# Tuning a nanobody against a Streptomyces DUF1330 protein

The starting design is a 116-residue nanobody set against a helix and the neighbouring strands and loops of its target, a DUF1330 domain-containing protein from Streptomyces palmae. Nothing here has been tested at the bench: both the structures and the effects on binding are a model's predictions.

Target sequence, possibly one domain of the protein: MADLPPGAHPRRDRGLRPPGPLRDHPPHHHAPDRRREDLTVMSAYVIAEAELTGDPRVVADYSAKLVSTIEPHGGRYLVRGAPWQVLEGESKAFTGVIEFPTPQAARRWYESPAYQEILPLRARNTRGTIMIFEGVSAP

Starting nanobody: EVKLVESGGGLVQPGGSLRLSCAASGSILRLNYMGWYRQTPGKQRDLVADIKSNGNTKYGDSVKGRFTISRDNTKNTVYLQMNSLKPEDTAVYYCYGLNSELELYWGQGTQVTVSS

Predicted complex (target, then binder):
């Protein structure tokens, strides 16, 4: 029971560097944090929950092919698995959270030929939801 | 490495009972689903039963009411009680496990033969 990952932690980068070298300027020319402004770009999140209804072989094949469809659109998995703990109510067996740079990137991934080719493997063998959320602004 | 080890297969008369066991061992992991498929010669594997880590079960239509699946999460072990066995239940029974990353594991299979 304790082998599930802890609850999801967004993987947000906070480190960026100031612009190029200063020729004649004092060391106080650093912008207050251009890197923080870059990190405040709102991301999008595809959140999926599913139960197996069909053939686990077909769902495993989908899973093996899925990551390669996501990366060209700037996506990366943040959560993949069952809940570490269900605190209230009932959950589906599998949860996925995929971060994309924008909601439009997430939609382009979903509609892409590469994903559409494998989509039936999931859709015919699971029951659940897949949704795009816009993230909140980072401070 | 994950390994699934089945036991309990054998020869039984029609109307008889058998109990299969399948224990998962290896790297620390959690199997969200454990269960059995069965295969007769020349056919694809068909679902017999599976059970989620929360205890929810699913049965193939031909075995519902006769077979009962259960699991012991502390031992990573799944059990199949097979009652009222019929000649049509003769098959190789394969244990399967599906982990939280949708990786699929199979046992080597155990023969069940229902014959007078």
């Amino acid at each position: 029971m304790a082998d599930l990952p802890p609850g999801a932690h967004p993987r947000r980068d906070r480190g960026l560097r100031p612009p190029g070298p200063l020729r004649d300027h004092p060391p106080h020319h650093h912008a207050p944090d251009r890197r923080r402004e870059d990190l405040t770009v709102m991301s999008a999140y595809v959140i999926a929950e599913a139960e197996l209804t069909g053939d686990p072989r077909v769902v495993a094949d989908y899973s093996a092919k899925l990551v390669s469809t996501i990366e060209p659109h700037g996506g990366r998995y943040l959560v993949r698995g069952a809940p570490w703990q269900v605190l209230e109510g009932e959950s589906k067996a599998f949860t996925g959270v995929i971060e994309f740079p924008t909601p439009q990137a997430a939609r382009r991934w979903y509609e892409s030929p590469a994903y559409q080719e494998i989509l039936p493997l999931r859709a015919r063998n699971t029951r659940g939801t897949i949704m795009i959320f816009e993230g909140v602004s980072a401070p | 490495e994950v390994k699934l080890v089945e036991s309990g297969g054998g020869l039984v008369q029609p109307g008889g009972s058998l109990r299969l066991s399948c224990a998962a061992s290896g790297s620390i992991l959690r199997l969200n689903y454990m269960g059995w498929y069965r295969q007769t010669p020349g056919k694809q594997r068909d679902l017999v039963a599976d059970i989620k880590s929360n205890g929810n079960t699913k049965y193939g239509d031909s075995v519902k009411g006769r077979f009962t699946i259960s699991r012991d999460n502390t031992k990573n072990t799944v059990y199949l009680q097979m009652n009222s066995l019929k000649p049509e239940d003769t098959a190789v029974y394969y244990c399967y496990g599906l982990n939280s990353e949708l990786e699929l594991y199979w046992g080597q299979g155990t023969q069940v033969t229902v014959s007078s």

Residues are numbered sequentially along each chain, not by an antibody scheme.

The nanobody's CDR3 lies along the target helix around P56 to S63 and reaches target F94 and the R80 to A82 stretch. Framework residues Y37, R45 and W106 meet target P56 and R57. CDR1 and CDR2 cover target E51 to T53, A93 and F94. Each round makes one mutation in the best design so far.

## Round 1: L102D

Problem: What happens when CDR3 takes an aspartate in place of L102?

Solution: L102D is predicted to destabilize the complex severely. The leucine rests against target V59, S63 and F94, whereas the variant cannot be placed on the target with confidence. Burying a charge against this largely nonpolar patch is probably too costly. Leucine stays.

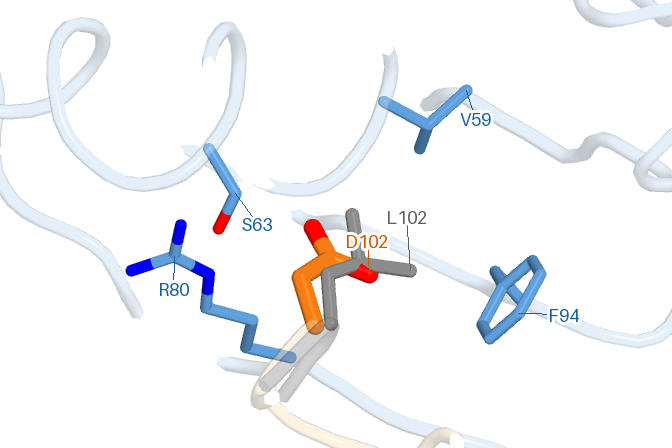
L102D laid onto the earlier design's pose near target V59, S63, R80 and F94, with the old side chain gray, the new one orange and target residues blue. These views use one predicted model apiece and draw its polar contacts as dashes; only those that persist from model to model count as bonds in the text.

## Round 2: L102M

Problem: How does methionine fare at the same position?

Solution: L102M is a far better predicted binder. Methionine keeps leucine's contacts with target V59, S63 and F94 and adds Y62. Elsewhere, nanobody L98 gains target L52 and P56, and nanobody Y37 gains target R57. A flexible, unbranched hydrophobic chain may let the whole loop settle more snugly. L102M is carried forward.

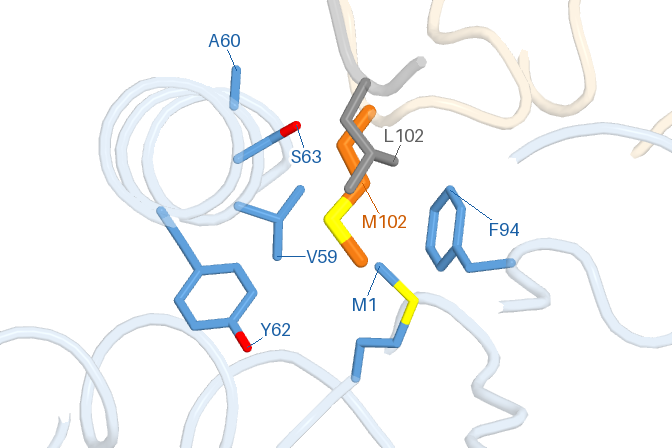
L102M beside target V59, A60, Y62, S63 and F94.

## Round 3: M102F

Problem: What does an aromatic ring do here?

Solution: M102F is predicted to weaken binding greatly. Phenylalanine still touches target V59 and F94 but loses Y62 and S63. Nanobody Y33 and L98 also lose target F94, and nanobody N32 loses its packing against target A93. The rigid ring seems to unseat its neighbours, so shape probably matters as well as hydrophobicity. Methionine stays.

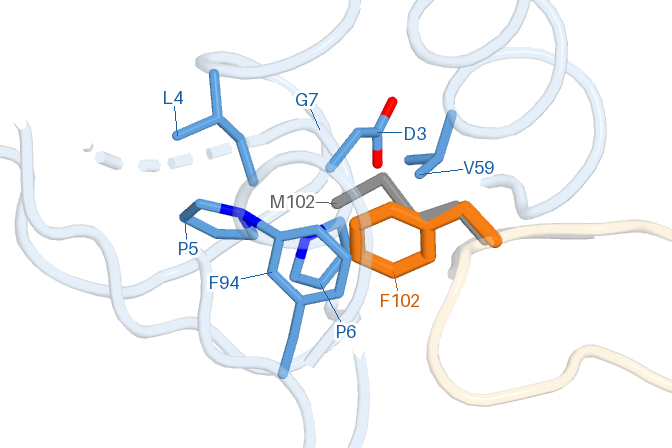
M102F with target V59, F94 and the stretch from D3 to G7.

## Round 4: N32Q

Problem: What comes of lengthening the CDR1 amide by one carbon?

Solution: N32Q is predicted to be helpful. Asparagine touches target A93 and hydrogen-bonds to its backbone, while glutamine keeps only the packing. Nanobody K52 gains a hydrogen bond to the target S91 backbone, and nanobody Y37 loses its contact with target R57. These trades do not clearly explain the gain. N32Q joins L102M.

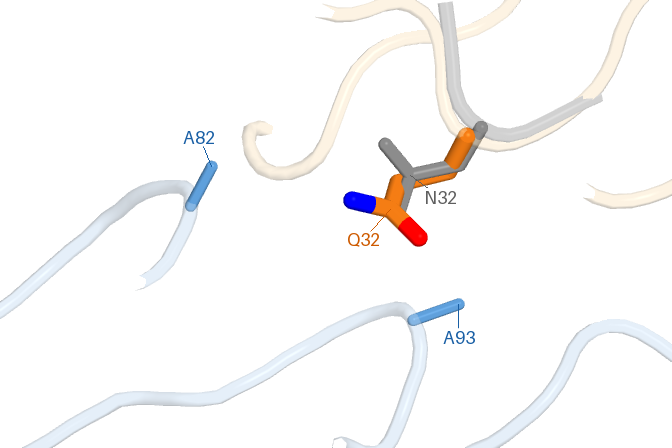
N32Q near target A82 and A93.

## Round 5: E101I

Problem: How does swapping a CDR3 glutamate for isoleucine play out?

Solution: E101I is superior by the score. Both residues lie against target R80 and hydrogen-bond through their backbone to target S63. Nanobody Q32 gains a hydrogen bond to the target A93 backbone, while nanobody M102 loses target Y62. The glutamate forms no salt bridge with R80, so a nonpolar group may simply suit the arginine's carbon chain better. E101I is kept, making N32Q/E101I/L102M the best design so far.

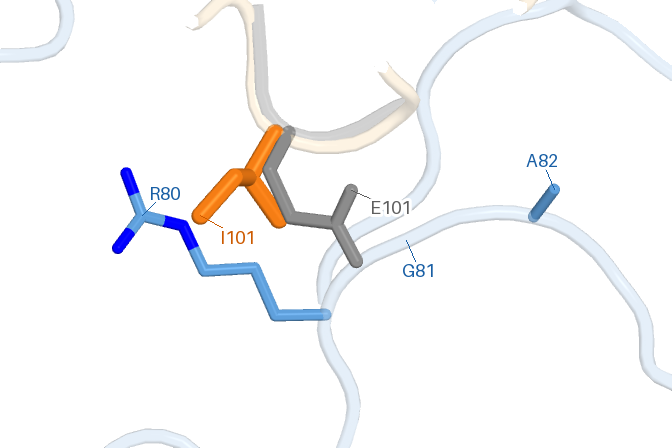
E101I alongside target R80, G81 and A82.

## Round 6: L98S

Problem: What follows when CDR3's L98 becomes a small, polar serine?

Solution: L98S is predicted to be very harmful. The leucine bridges target L52, P56, V59 and F94, and with serine no reliable bound arrangement emerges. Serine is probably too short and too polar to fill this hydrophobic hollow. The mutation is dropped.

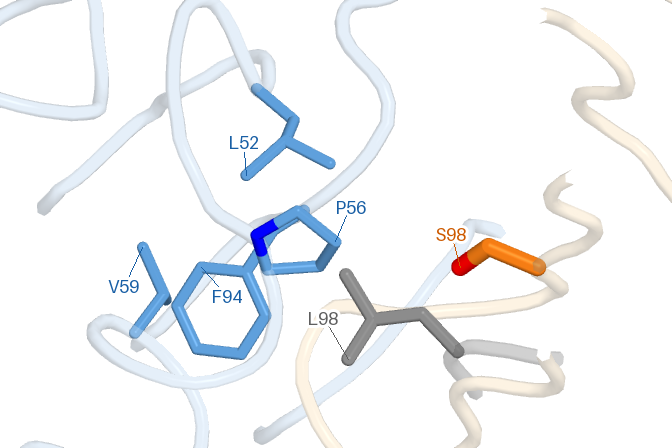
L98S among target L52, P56, V59 and F94.

## Round 7: K52D

Problem: What does reversing a charge in CDR2 do?

Solution: K52D leaves predicted binding about the same. The lysine forms a salt bridge with target E51, touches A93 and hydrogen-bonds to the S91 backbone; aspartate makes no lasting contact. Hydrogen bonds from nanobody Y33 to target E51 and from nanobody K58 to target T53 also disappear. These polar links may earn little beyond what water would provide. With no gain, lysine stays.

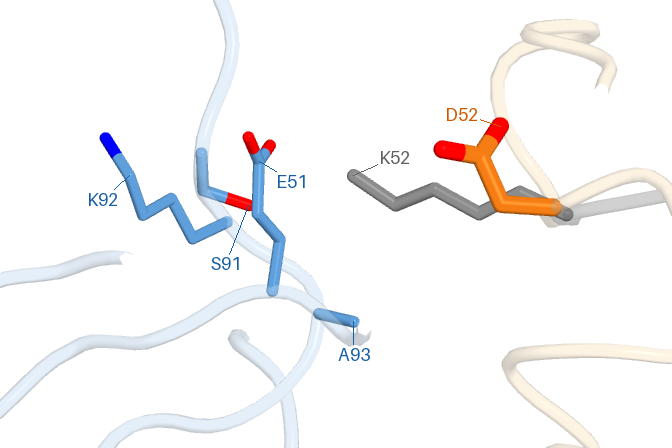
K52D near target E51, S91, K92 and A93.

## Round 8: K58R

Problem: How does arginine compare with lysine at this CDR2 position?

Solution: K58R is predicted to be harmless, though no help. Lysine hydrogen-bonds to the target T53 backbone. Arginine keeps that bond, adds one to the target G54 backbone and touches target L52. The extra contacts bring no evident benefit, and the mutation is not kept.

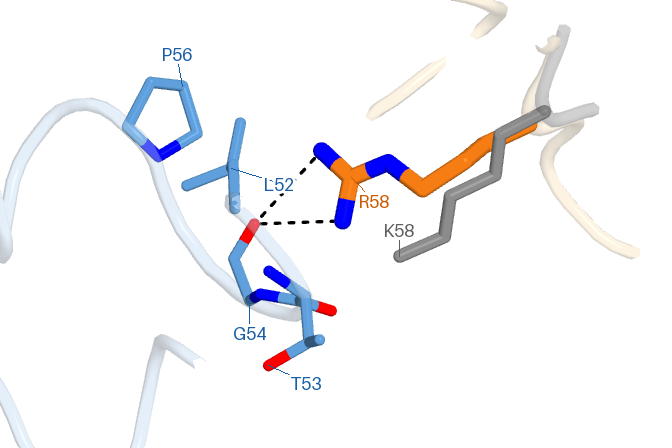
K58R with target L52, T53, G54 and P56.

## Round 9: S100N

Problem: What is the effect of trading CDR3's serine for asparagine?

Solution: S100N is a poorer predicted binder. Both residues sit against target G81 and A82, but in the variant nanobody M102 loses target V59. The larger amide may nudge the loop and shift the methionine. Serine stays.

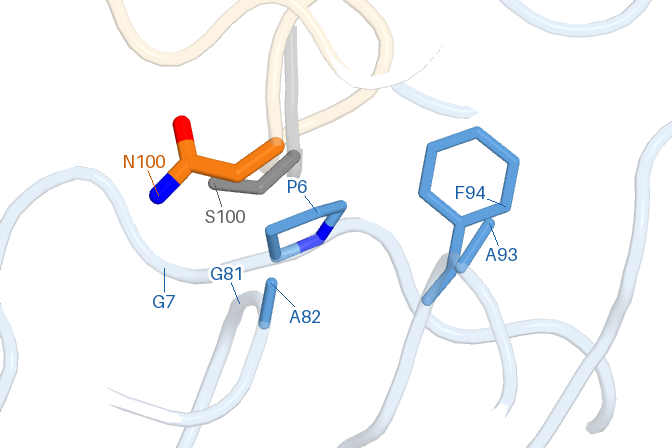
S100N near target G81, A82, A93 and F94.

## Round 10: L98I

Problem: How does leucine's isomer behave at position 98?

Solution: L98I is predicted to weaken binding. Isoleucine holds on to target P56 but lets go of L52, V59 and F94, and nanobody K58 loses its bond to target T53. A new hydrogen bond from nanobody S100 to the target A82 backbone and a contact between nanobody M102 and target Y62 do not compensate. Branching next to the backbone probably puts the bulk in the wrong place. Leucine is retained.

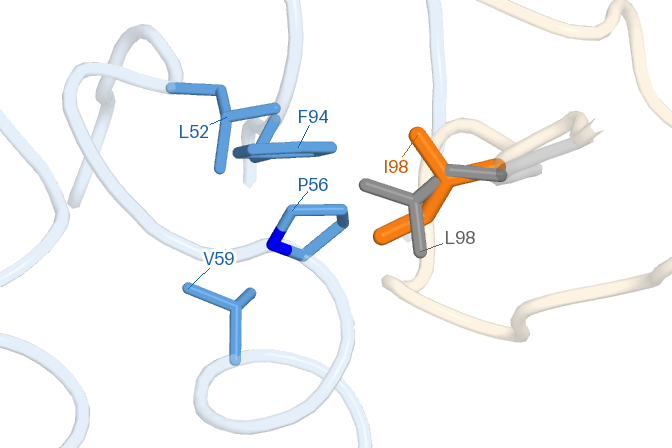
L98I among target L52, P56, V59 and F94.

## Round 11: L29Y

Problem: What does a tyrosine do at position 29 in CDR1?

Solution: L29Y is roughly level by the score. Leucine has no persistent contact with the target, and tyrosine only grazes target R80, although nanobody M102 regains target Y62. The position seems too peripheral to matter much, and the mutation is set aside.

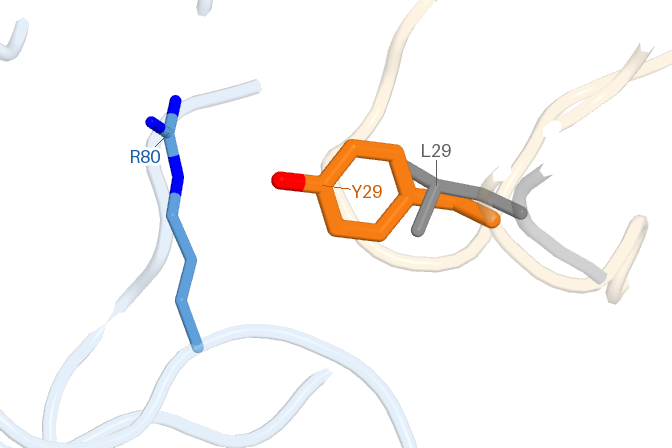
L29Y with target R80.

## Round 12: N99L

Problem: What happens when leucine replaces the asparagine in CDR3?

Solution: N99L is predicted to destabilize the complex strongly. Asparagine just brushes target F94, and leucine just brushes target A82, but the surroundings rearrange. Nanobody L98 loses target L52 and P56, and nanobody Q32 loses its bond to target A93. New contacts form from nanobody Q32, I101 and M102 to target A82, V59 and R80, respectively. The asparagine may matter by holding the loop in shape, and it stays.

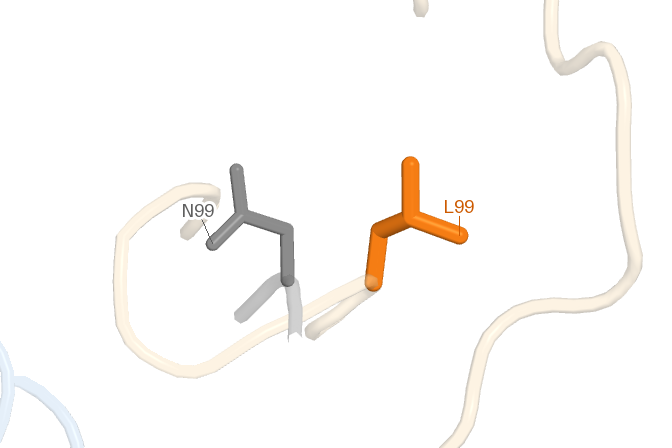
N99L, with no target residue close enough to be drawn.

## Round 13: L98V

Problem: How does the shorter valine fare at position 98?

Solution: L98V is inferior by the score. Valine reaches target F94 but not leucine's other partners, L52, P56 and V59, while nanobody M102 picks up target Y62. Like isoleucine, valine costs less than serine, which suggests that the hollow needs both nonpolar character and leucine's reach. Leucine remains.

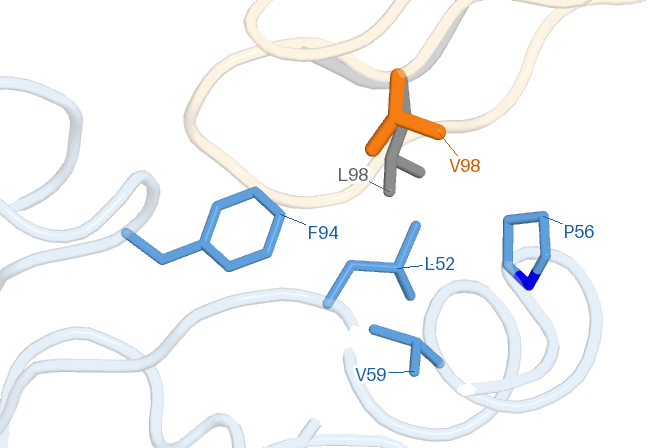
L98V among target L52, P56, V59 and F94.

## Round 14: L104P

Problem: What does proline do near the end of CDR3?

Solution: L104P is a much poorer predicted binder. Leucine covers target P56, R57 and A60, whereas proline touches only A60, and nanobody L98 loses target V59. Proline's compact ring covers less of the helix and may also distort the loop's backbone. The mutation is discarded.

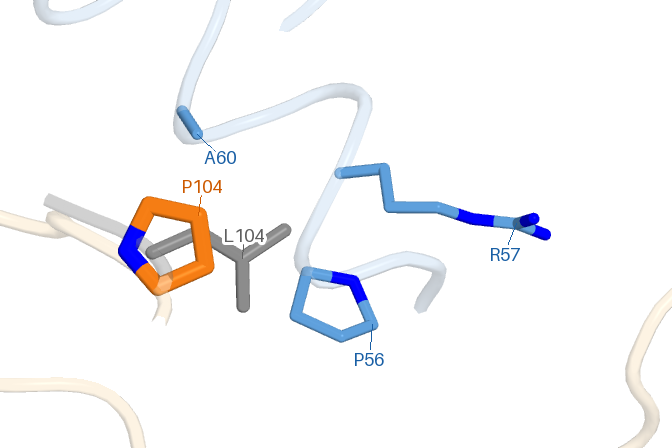
L104P beside target P56, R57 and A60.

## Round 15: K52Y

Problem: How does an aromatic side chain compare with CDR2's K52?

Solution: K52Y makes little difference to predicted binding. The salt bridge to target E51 goes, as does the hydrogen bond from nanobody Y33 to E51. Tyrosine keeps the contact with target A93 and hydrogen-bonds to the target backbone at both S91 and A93. As with aspartate, the salt bridge appears dispensable. Lysine stays.

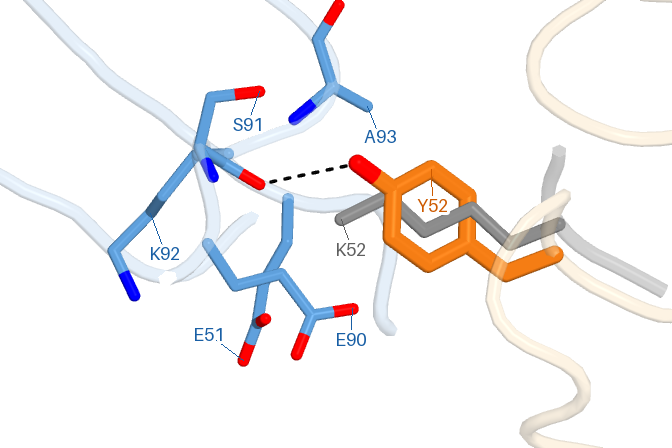
K52Y near target E51, E90, S91, K92 and A93.

## The final design

The best design overall is N32Q/E101I/L102M, a far better predicted binder than the start, with a confidently modelled interface.

Final sequence: EVKLVESGGGLVQPGGSLRLSCAASGSILRLQYMGWYRQTPGKQRDLVADIKSNGNTKYGDSVKGRFTISRDNTKNTVYLQMNSLKPEDTAVYYCYGLNSIMELYWGQGTQVTVSS

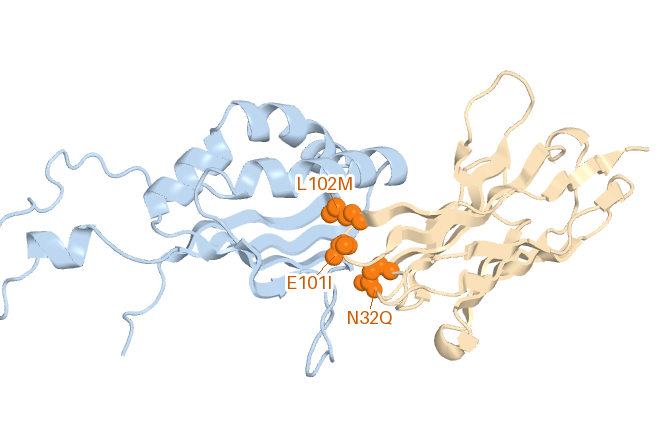
The whole final complex, with the target pale blue, the nanobody pale orange and the side chains that differ from the start shown as orange spheres.

## What this target wants from a binder

The predictions favor well-fitted hydrophobic side chains in CDR3, against the surface formed by target L52, P56, V59, A60 and F94. On the nanobody, that means leucine at 98, flexible methionine at 102, and leucine at 104 to cover the helix. They also favor isoleucine over glutamate at 101, beside target R80, and glutamine over asparagine at 32, beside target A93.

The polar CDR2 contacts look more forgiving. Neither losing the salt bridge at nanobody position 52 nor adding a hydrogen bond at 58 changes predicted binding much, and position 29 accepts tyrosine without benefit.

The predictions argue against aspartate or phenylalanine at nanobody position 102, serine or beta-branched side chains at 98, and proline at 104. They also favor leaving N99 and S100 in place, probably because these small polar residues help position the hydrophobic ones around them.